# Reading an antibody interface on an HPr family protein

The target is an HPr family protein of the bacterial phosphotransferase system, from Eubacteriales; the sequence may be one domain of it. The site combines two helical stretches, around Lys21 to Ala28 and Ala71 to Gly83, with the strand from Ile2 to Val6 and loop residues Phe29 and Gly86.

Target sequence: MISINVKVMNQLGIHARTAAKLVRTAAAFKSSINAVKDGKLYDLKNVRGAITLNGKFGDELTIQFDGIDEAEASESINQLFLGGLGES

The binder is an antibody Fv. H: marks its heavy chain and L: its light chain, each numbered sequentially from its first residue; residues without a prefix belong to the target.

Starting design, VH and VL: VH: QVQLVQSGAEVKKPGASVKVSCKASGYTITSFYMHWVRQAPGQGLEWMGNILLIIGFTNYAEKFKNRVTMTRDTSISTAYMELSRLRSDDTAVYYCARHLFLRGNYYWGQGTLVTVSS VL: DIVMTQSPLSLPVTPGEPASISCRSSQNLVDSYGNNYLEWYLQKPGQSPQLLIYKSSNRASGVPDRFSGSGSGTDFTLKISRVEAEDVGVYYCFQTYQIPFTFGQGTKVEIK

Modelled complex:
Amino acid sequence: MISINVKVMNQLGIHARTAAKLVRTAAAFKSSINAVKDGKLYDLKNVRGAITLNGKFGDELTIQFDGIDEAEASESINQLFLGGLGES
Amino acid sequence: QVQLVQSGAEVKKPGASVKVSCKASGYTITSFYMHWVRQAPGQGLEWMGNILLIIGFTNYAEKFKNRVTMTRDTSISTAYMELSRLRSDDTAVYYCARHLFLRGNYYWGQGTLVTVSS
Amino acid sequence: DIVMTQSPLSLPVTPGEPASISCRSSQNLVDSYGNNYLEWYLQKPGQSPQLLIYKSSNRASGVPDRFSGSGSGTDFTLKISRVEAEDVGVYYCFQTYQIPFTFGQGTKVEIK
């Protein structure tokens, strides 16, 4: 299992469009991928989970990766967050 | 097992554009970021940007944001970097790189020399 | 942008002797899980860069034991316990903590 910290760096945060991008990215991997926010787990392979996470500009999140490709998944998700989920 | 093979050297005039290709082989290539790094003669390495191959999202260093376009064609496992409005100080070797931070798995292309001269 | 500052920029060495290269980042590169987003590369003459160290202290596959990395946060060190002739080239530190990703200026290691 790998855990990383990410920050929501885009002004609009995680909303329908950016949530869809996050889910498409996460779905490329076999590992389970969960965000931890305020003690709750959110499945990032599920659009409902990604939206319900309600990640806002400036939020810091823990992302947990568990599976055979967890290193690859963690790198891709980390860099997607570093790039503001493809949004300014 | 992963190999990155880049297109050949190019000579360009100022104001032109160049498009460098980087063909990847190996499995699961579409799940990774491809990075582009350049090195001017006698100078250090400079990160230009990257592209997430599965969905095509890009991050560009601000210096290049208005002149660079990074794309990919997943059907032939190839990434592209296009730099427009070339200047003489764009003369450099351009590298593609695949990079896996937490596992230490790294692959670099052989480099593509782009020479910009009048 | 995170500025990576290497010292020294030129390092003449005698084979068999130790060598040490410093890298300082203008910002913290470690997260709360202890991940240091710092790498070391060697670029030998005429070659593409090759990874030596990832996560500040882990040797990449195939890298000899004489290379070691240390440090956390903002101050990082690459050590070569016994320099060999094949170790000549330019050494770079590189951060992947924040976009844009940035390299140090490079340290040229050569046999004196």

In the starting model, the heavy chain covers mainly the helices, while the light chain reaches the strand and Leu82. Every structure and every outcome here is computed; nothing has been measured. Each design is compared with the template, the best design so far.

## 1. H:S31I and H:L102H

What happens when H:Ser31 becomes isoleucine and H:Leu102 becomes histidine? H:Ser31 packs against Phe29 and its backbone hydrogen-bonds to Ser76; H:Leu102 packs on Ile2.

The design scores above the template, so both mutations are carried forward. H:Ile31 still meets Phe29 and H:His102 still meets Ile2, though the backbone bond to Ser76 is absent from this model. These contacts don't explain the gain, and the two mutations can't be separated.

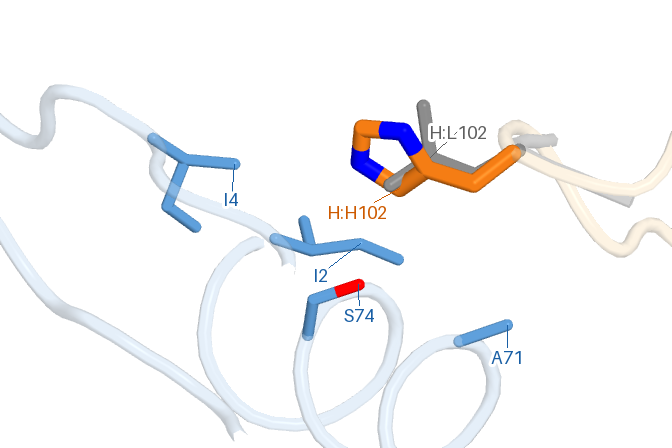
Mutation H:L102H near Ile2, Ile4, Ala71 and Ser74, with the old side chain gray, the new one orange and the target blue. The close-ups each come from a single predicted structure, whose polar contacts are dashed; the text follows the consensus of the predictions, so the two can differ.

## 2. H:F57V

H:Phe57, in CDR-H2, lies against Lys21, Leu80, Gly83, Leu85 and Gly86. How does the much smaller valine compare?

Predicted affinity rises, and H:Val57 joins the template. It keeps only Gly86 from that list, while H:Arg103 now forms a salt bridge with Glu72. Since direct contact shrinks, a plausible reading is that less bulk suits this spot.

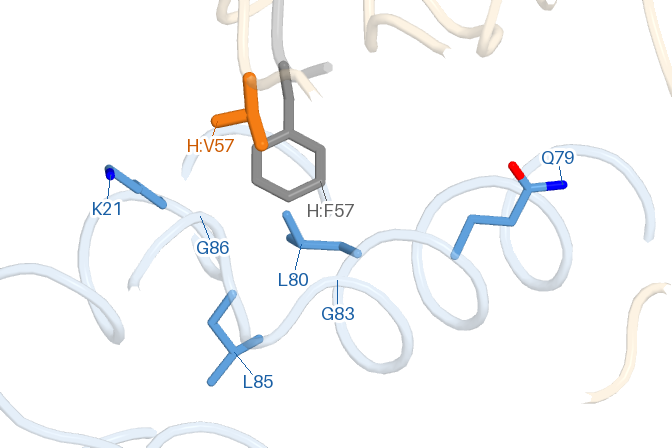
Mutation H:F57V beside Lys21, Leu80, Leu85 and Gly86.

## 3. H:H99M, H:L100I and L:S32R

Can three loop positions change together? H:His99 hydrogen-bonds to Glu75, H:Leu100 packs on Ala71, Glu72 and Glu75, and L:Ser32 hydrogen-bonds to Asn5 through both backbone and side chain.

The design falls far below the template, which stays unchanged. H:Met99 only grazes Glu75 and H:Ile100 no longer packs on it, whereas L:Arg32 bonds to Asn5 and Thr62. The weaker hold on Glu75 may contribute, but no single mutation can be blamed.

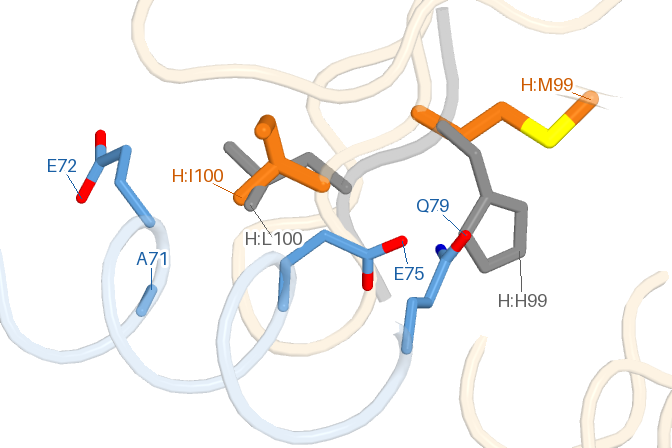
Mutations H:L100I and H:H99M near Ala71, Glu72, Glu75 and Gln79.

## 4. H:N59Y

H:Asn59 sits at the edge of the interface, only lightly touching Gln79 and Gly83. Would a large aromatic ring find more to hold?

The mutation is predicted to impair binding, so asparagine stays. H:Tyr59 makes only slight contact with Gly83, and H:Ile31 loses both its packing on Phe29 and its backbone bond to Ser76. The added size probably costs more than it returns.

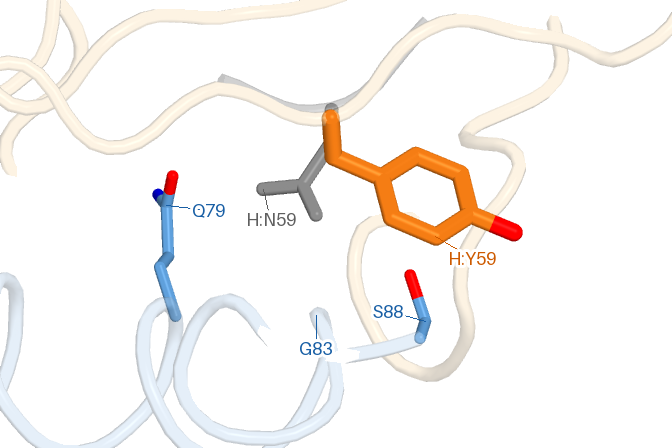
Mutation H:N59Y near Gln79, Gly83 and Ser88.

## 5. H:H99P and L:Y37Q

H:His99 returns to the question, this time as proline, with L:Tyr37 changed to glutamine. The histidine hydrogen-bonds to Glu75; the tyrosine lies loosely near Ile4 and Asn78. What does the pair do?

It scores below the template and is dropped. H:Pro99 keeps only a faint contact with Glu75, and L:Gln37 has no steady one. H:Arg103 also loses a bond to the backbone of Ile68, and L:Tyr33 loses Thr62. These wider losses may explain the fall, without showing which mutation is responsible.

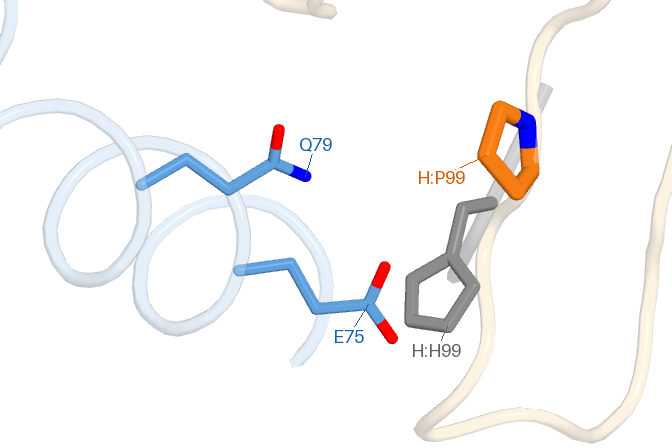
Mutation H:H99P near Glu75 and Gln79.

## 6. L:Y33F and L:F101Y

Here a hydroxyl is removed at one light-chain position and added at another. L:Tyr33 packs on Ser3, Ile4, Asn5 and Thr62 and hydrogen-bonds to Thr62; L:Phe101 packs on Gln79 and Leu82. Does the exchange pay?

Predicted affinity falls, and neither mutation is kept. L:Phe33 retains the packing but not the hydrogen bond, and L:Tyr101 keeps Leu82 but not Gln79. Losing the polar contact at L:33 is one possible cause, not isolated here.

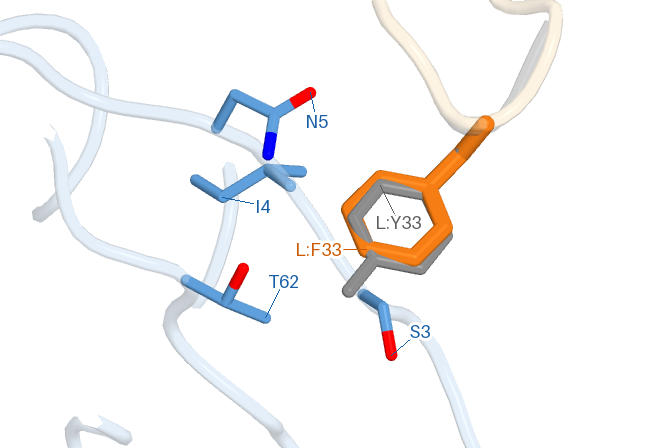
Mutation L:Y33F near Ser3, Ile4, Asn5 and Thr62.

## 7. H:F101P, L:Y33W and L:F101I

What if L:Tyr33 becomes a larger aromatic while both residues numbered 101 lose their rings? H:Phe101 makes a backbone hydrogen bond to Glu75; the two light-chain residues hold the same contacts as before.

The result is far below the template, which stands. L:Trp33 keeps its bond to Thr62 but loses Asn5. H:Pro101 packs on Glu75 without the backbone bond, and L:Ile101 has no steady target contact. The loss of the ring at L:101 may matter, but the three effects are entangled.

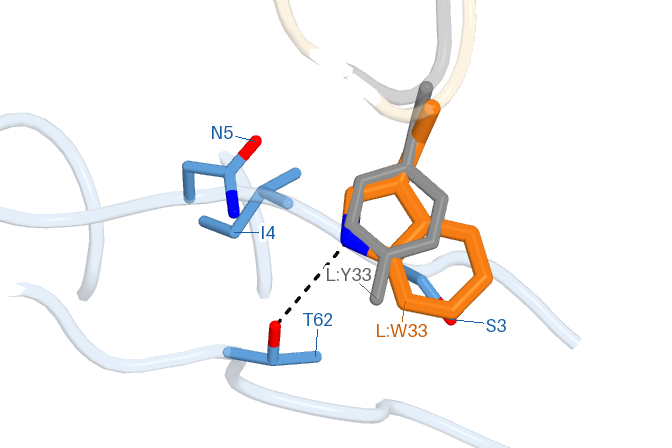
Mutation L:Y33W near Ser3, Ile4, Asn5 and Thr62.

## 8. H:N50I

H:Asn50, in CDR-H2, hydrogen-bonds to Gln79. Can isoleucine replace that polar contact with packing?

Binding is predicted to be severely impaired, and asparagine remains. H:Ile50 does pack on Gln79, but its side chain can't hydrogen-bond. With only one mutation made, the likely lesson is that polarity matters here; nearby contacts with Ser76 and Phe29 are also lost.

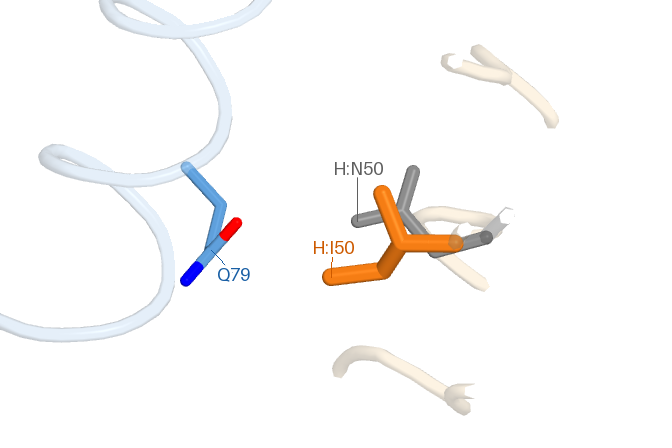
Mutation H:N50I facing Gln79.

## 9. H:F32I, H:F101L and L:Y33T

Three aromatic residues give way to smaller ones. H:Phe32 packs on Glu72, H:Phe101 bonds to Glu75 through its backbone, and L:Tyr33 spans Ser3 to Asn5 and Thr62. How much do the rings matter?

The trio scores below the template and is set aside. Both heavy-chain replacements keep their listed contacts. L:Thr33 reaches only Ile4 and Asn5, making its smaller size a reasonable suspect, though not a proven one.

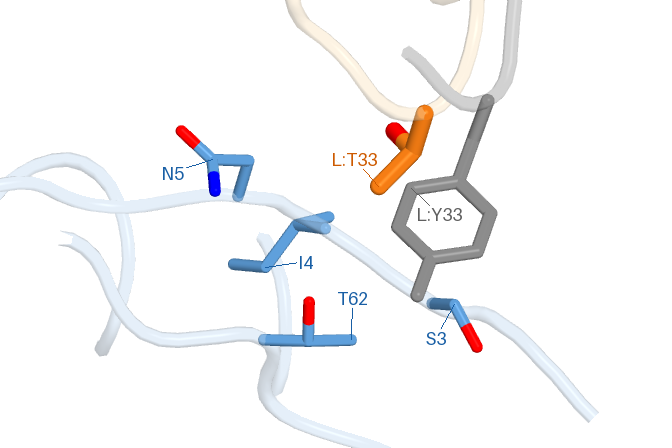
Mutation L:Y33T near Ser3, Ile4, Asn5 and Thr62.

## 10. H:Y33F and H:I54L

H:Tyr33 packs on Ser76 and Gln79, and its side chain hydrogen-bonds to the backbone of Leu80. H:Ile54 lies loosely by Arg24 and Ala28. What follows if the first loses its hydroxyl and the second becomes leucine?

The pair is predicted to improve binding, and both mutations enter the template. H:Phe33 gives up the hydrogen bond but now packs on Leu80 as well; H:Leu54 still touches only lightly. A less polar ring may suit Leu80 better, though H:I54L shares the credit.

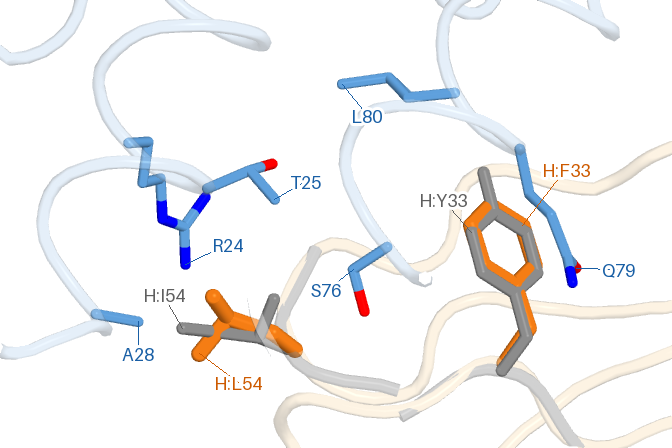
Mutations H:Y33F and H:I54L near Arg24, Ala28, Ser76, Gln79 and Leu80.

## 11. H:V57W, H:L100N and L:N35Q

Would a very large ring help at H:57, where valine packs on Leu80 and Gly86? Alongside it, H:Leu100, which packs on Ala71, Glu72 and Glu75, becomes asparagine, and L:Asn35, which bonds to the backbone of Ser3, becomes glutamine.

The combination lands far below the template, which is kept. H:Trp57 gains Lys21 and Leu85, so more contact does not bring a better prediction. H:Asn100 swaps its packing for a bond to Glu72, and L:Gln35 loses its bond. Excess bulk at H:57 is a possible factor among three.

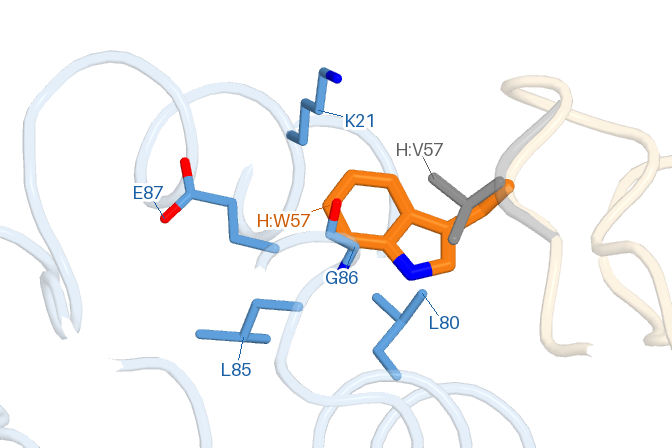
Mutation H:V57W near Lys21, Leu80, Leu85 and Gly86.

## 12. H:H99R and H:R103V

Can a positive charge move along CDR-H3? H:His99 packs on and hydrogen-bonds to Glu75. H:Arg103 packs on Ala71, bonds to the backbone of Ile68 and forms a salt bridge with Glu72.

The score is essentially level with the template, so neither mutation is adopted. H:Arg99 gains a salt bridge with Glu75, while H:Val103 retains only a light touch on Ala71. One charge pairing replacing another may explain the balance.

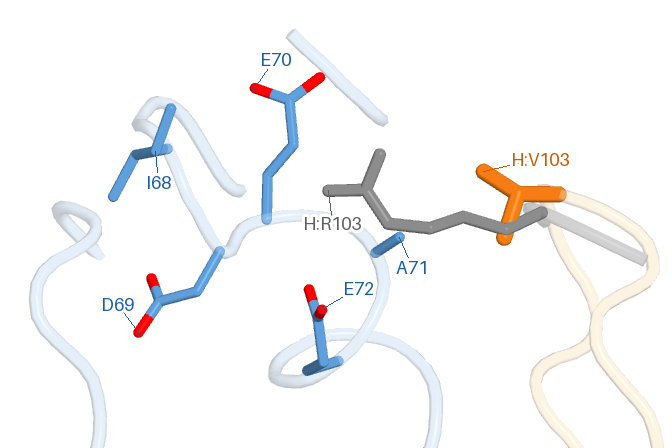
Mutation H:R103V near Ile68, Ala71 and Glu72.

## 13. H:V57P, L:S32N and L:N35L

H:Val57 packs on Leu80 and Gly86, L:Ser32 bonds to Asn5 through backbone and side chain, and L:Asn35 bonds to the backbone of Ser3. Do proline, asparagine and leucine serve as well?

Predicted affinity falls, and the template is unchanged. H:Pro57 touches its neighbours only lightly, L:Asn32 keeps a side-chain bond alone, and L:Leu35 loses steady contact. Leucine's nonpolar side chain can't replace the bond to Ser3, one likely cost among several.

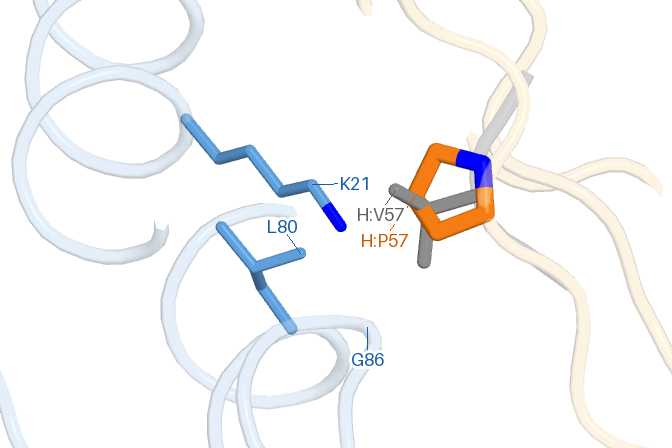
Mutation H:V57P near Lys21, Leu80 and Gly86.

## 14. H:F101L

H:Phe101 meets Glu75 through a backbone hydrogen bond. Tested alone, does its ring matter?

The design is predicted to perform about as well as the template, so phenylalanine stays. H:Leu101 makes the same backbone bond, which may be why the swap matters so little.

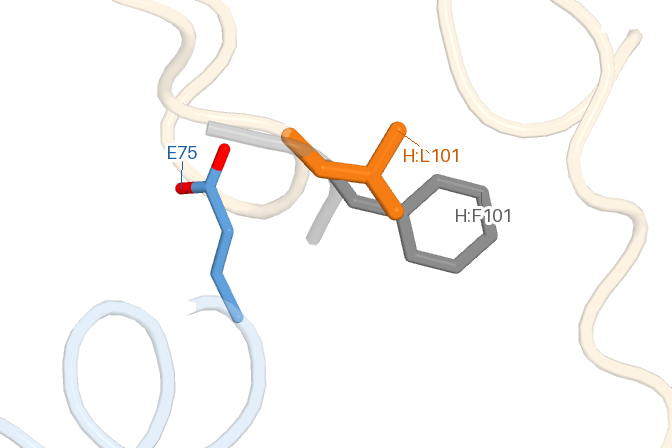
Mutation H:F101L beside Glu75.

## 15. H:F33S and H:H102V

What if H:Phe33, packed on Ser76, Gln79 and Leu80, shrinks to serine, while H:His102, packed on Ile2 and Ala71, becomes valine?

The design scores below the template, and both mutations are dropped. H:Ser33 barely reaches Gln79, whereas H:Val102 keeps both contacts. The small, polar serine is the likelier weakness, though the pair was not split.

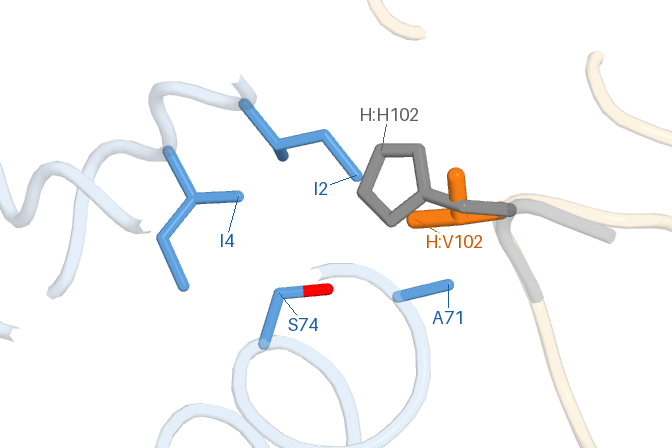
Mutation H:H102V near Ile2, Ile4, Ala71 and Ser74.

## 16. H:F32L and H:L52P

H:Phe32 packs on Glu72 and H:Leu52 on Thr25. Can leucine and proline take their places?

Binding is predicted to weaken, and the template holds. H:Leu32 only brushes Glu72, and H:Pro52 has no steady contact. The lost packing on Thr25 may contribute, but H:F32L is not thereby ruled out.

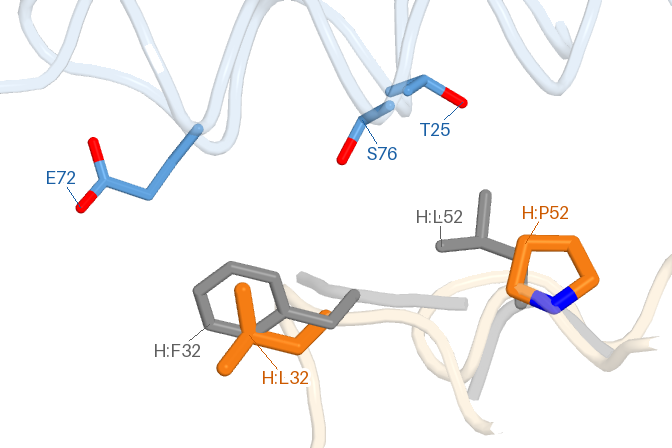
Mutations H:F32L and H:L52P near Thr25, Glu72 and Ser76.

## 17. H:F32L, H:H99L and L:Y37A

H:F32L now appears with different partners. H:Phe32 packs on Glu72, H:His99 packs on and hydrogen-bonds to Glu75, and L:Tyr37 lightly touches Ile4 and Asn78. What do leucine, leucine and alanine do?

The design scores above the template, and all three mutations are carried forward. H:Leu32 packs on Glu72, H:Leu99 only skims Glu75 and Gln79, and L:Ala37 has no steady contact. H:His102 now packs on Glu75 and bonds to it through backbone and side chain, perhaps compensating for H:His99. The credit remains shared.

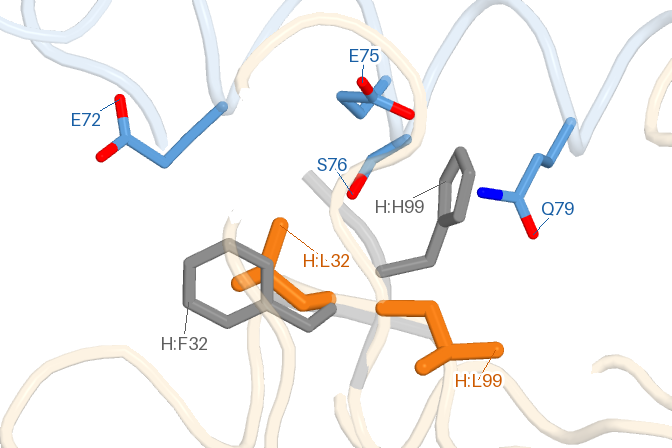
Mutations H:F32L and H:H99L near Glu72, Glu75, Ser76 and Gln79.

## The best design

This last design is the overall best, predicted to bind far better than the start. It carries H:S31I, H:F32L, H:Y33F, H:I54L, H:F57V, H:H99L, H:L102H and L:Y37A.

Final design, VH and VL: VH: QVQLVQSGAEVKKPGASVKVSCKASGYTITILFMHWVRQAPGQGLEWMGNILLLIGVTNYAEKFKNRVTMTRDTSISTAYMELSRLRSDDTAVYYCARLLFHRGNYYWGQGTLVTVSS VL: DIVMTQSPLSLPVTPGEPASISCRSSQNLVDSYGNNALEWYLQKPGQSPQLLIYKSSNRASGVPDRFSGSGSGTDFTLKISRVEAEDVGVYYCFQTYQIPFTFGQGTKVEIK

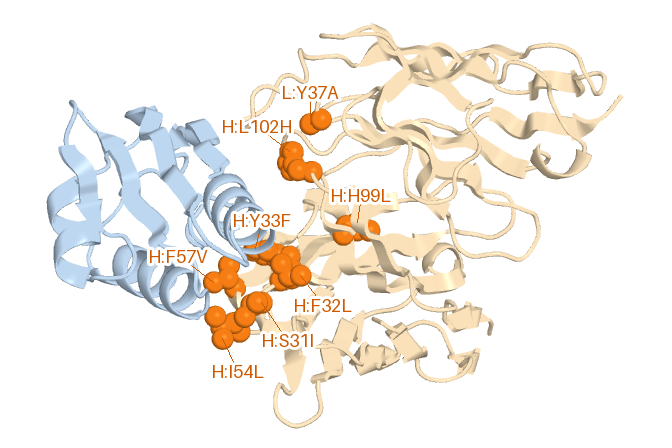
The whole final complex, with the target pale blue, the binder pale orange and the side chains that differ from the start shown as orange spheres.

## What this target wants from a binder

The predictions favor a polar anchor in CDR-H2: H:Asn50, bonded to Gln79, has the clearest support because it was changed alone. Beside it, H:57 favors modest valine over phenylalanine; tryptophan and proline also fared badly there, but in combinations. H:Asn59 is better not enlarged to tyrosine.

At H:33, an aromatic, largely nonpolar side chain looks suited to Ser76, Gln79 and Leu80, and serine looks poor, although both tests had partners. Glu75 favors a partner in CDR-H3, but not necessarily H:His99: in the best model H:His102 and the backbone of H:Phe101 meet it. The ring at H:101 appears dispensable.

On the light chain, keeping L:Tyr33, L:Asn35 and L:Phe101 is the cautious choice, since every design that changed them scored lower, always with other mutations present. The broader advice is to match polarity at Gln79, keep nonpolar packing near Leu80, and avoid adding bulk merely to gain contacts.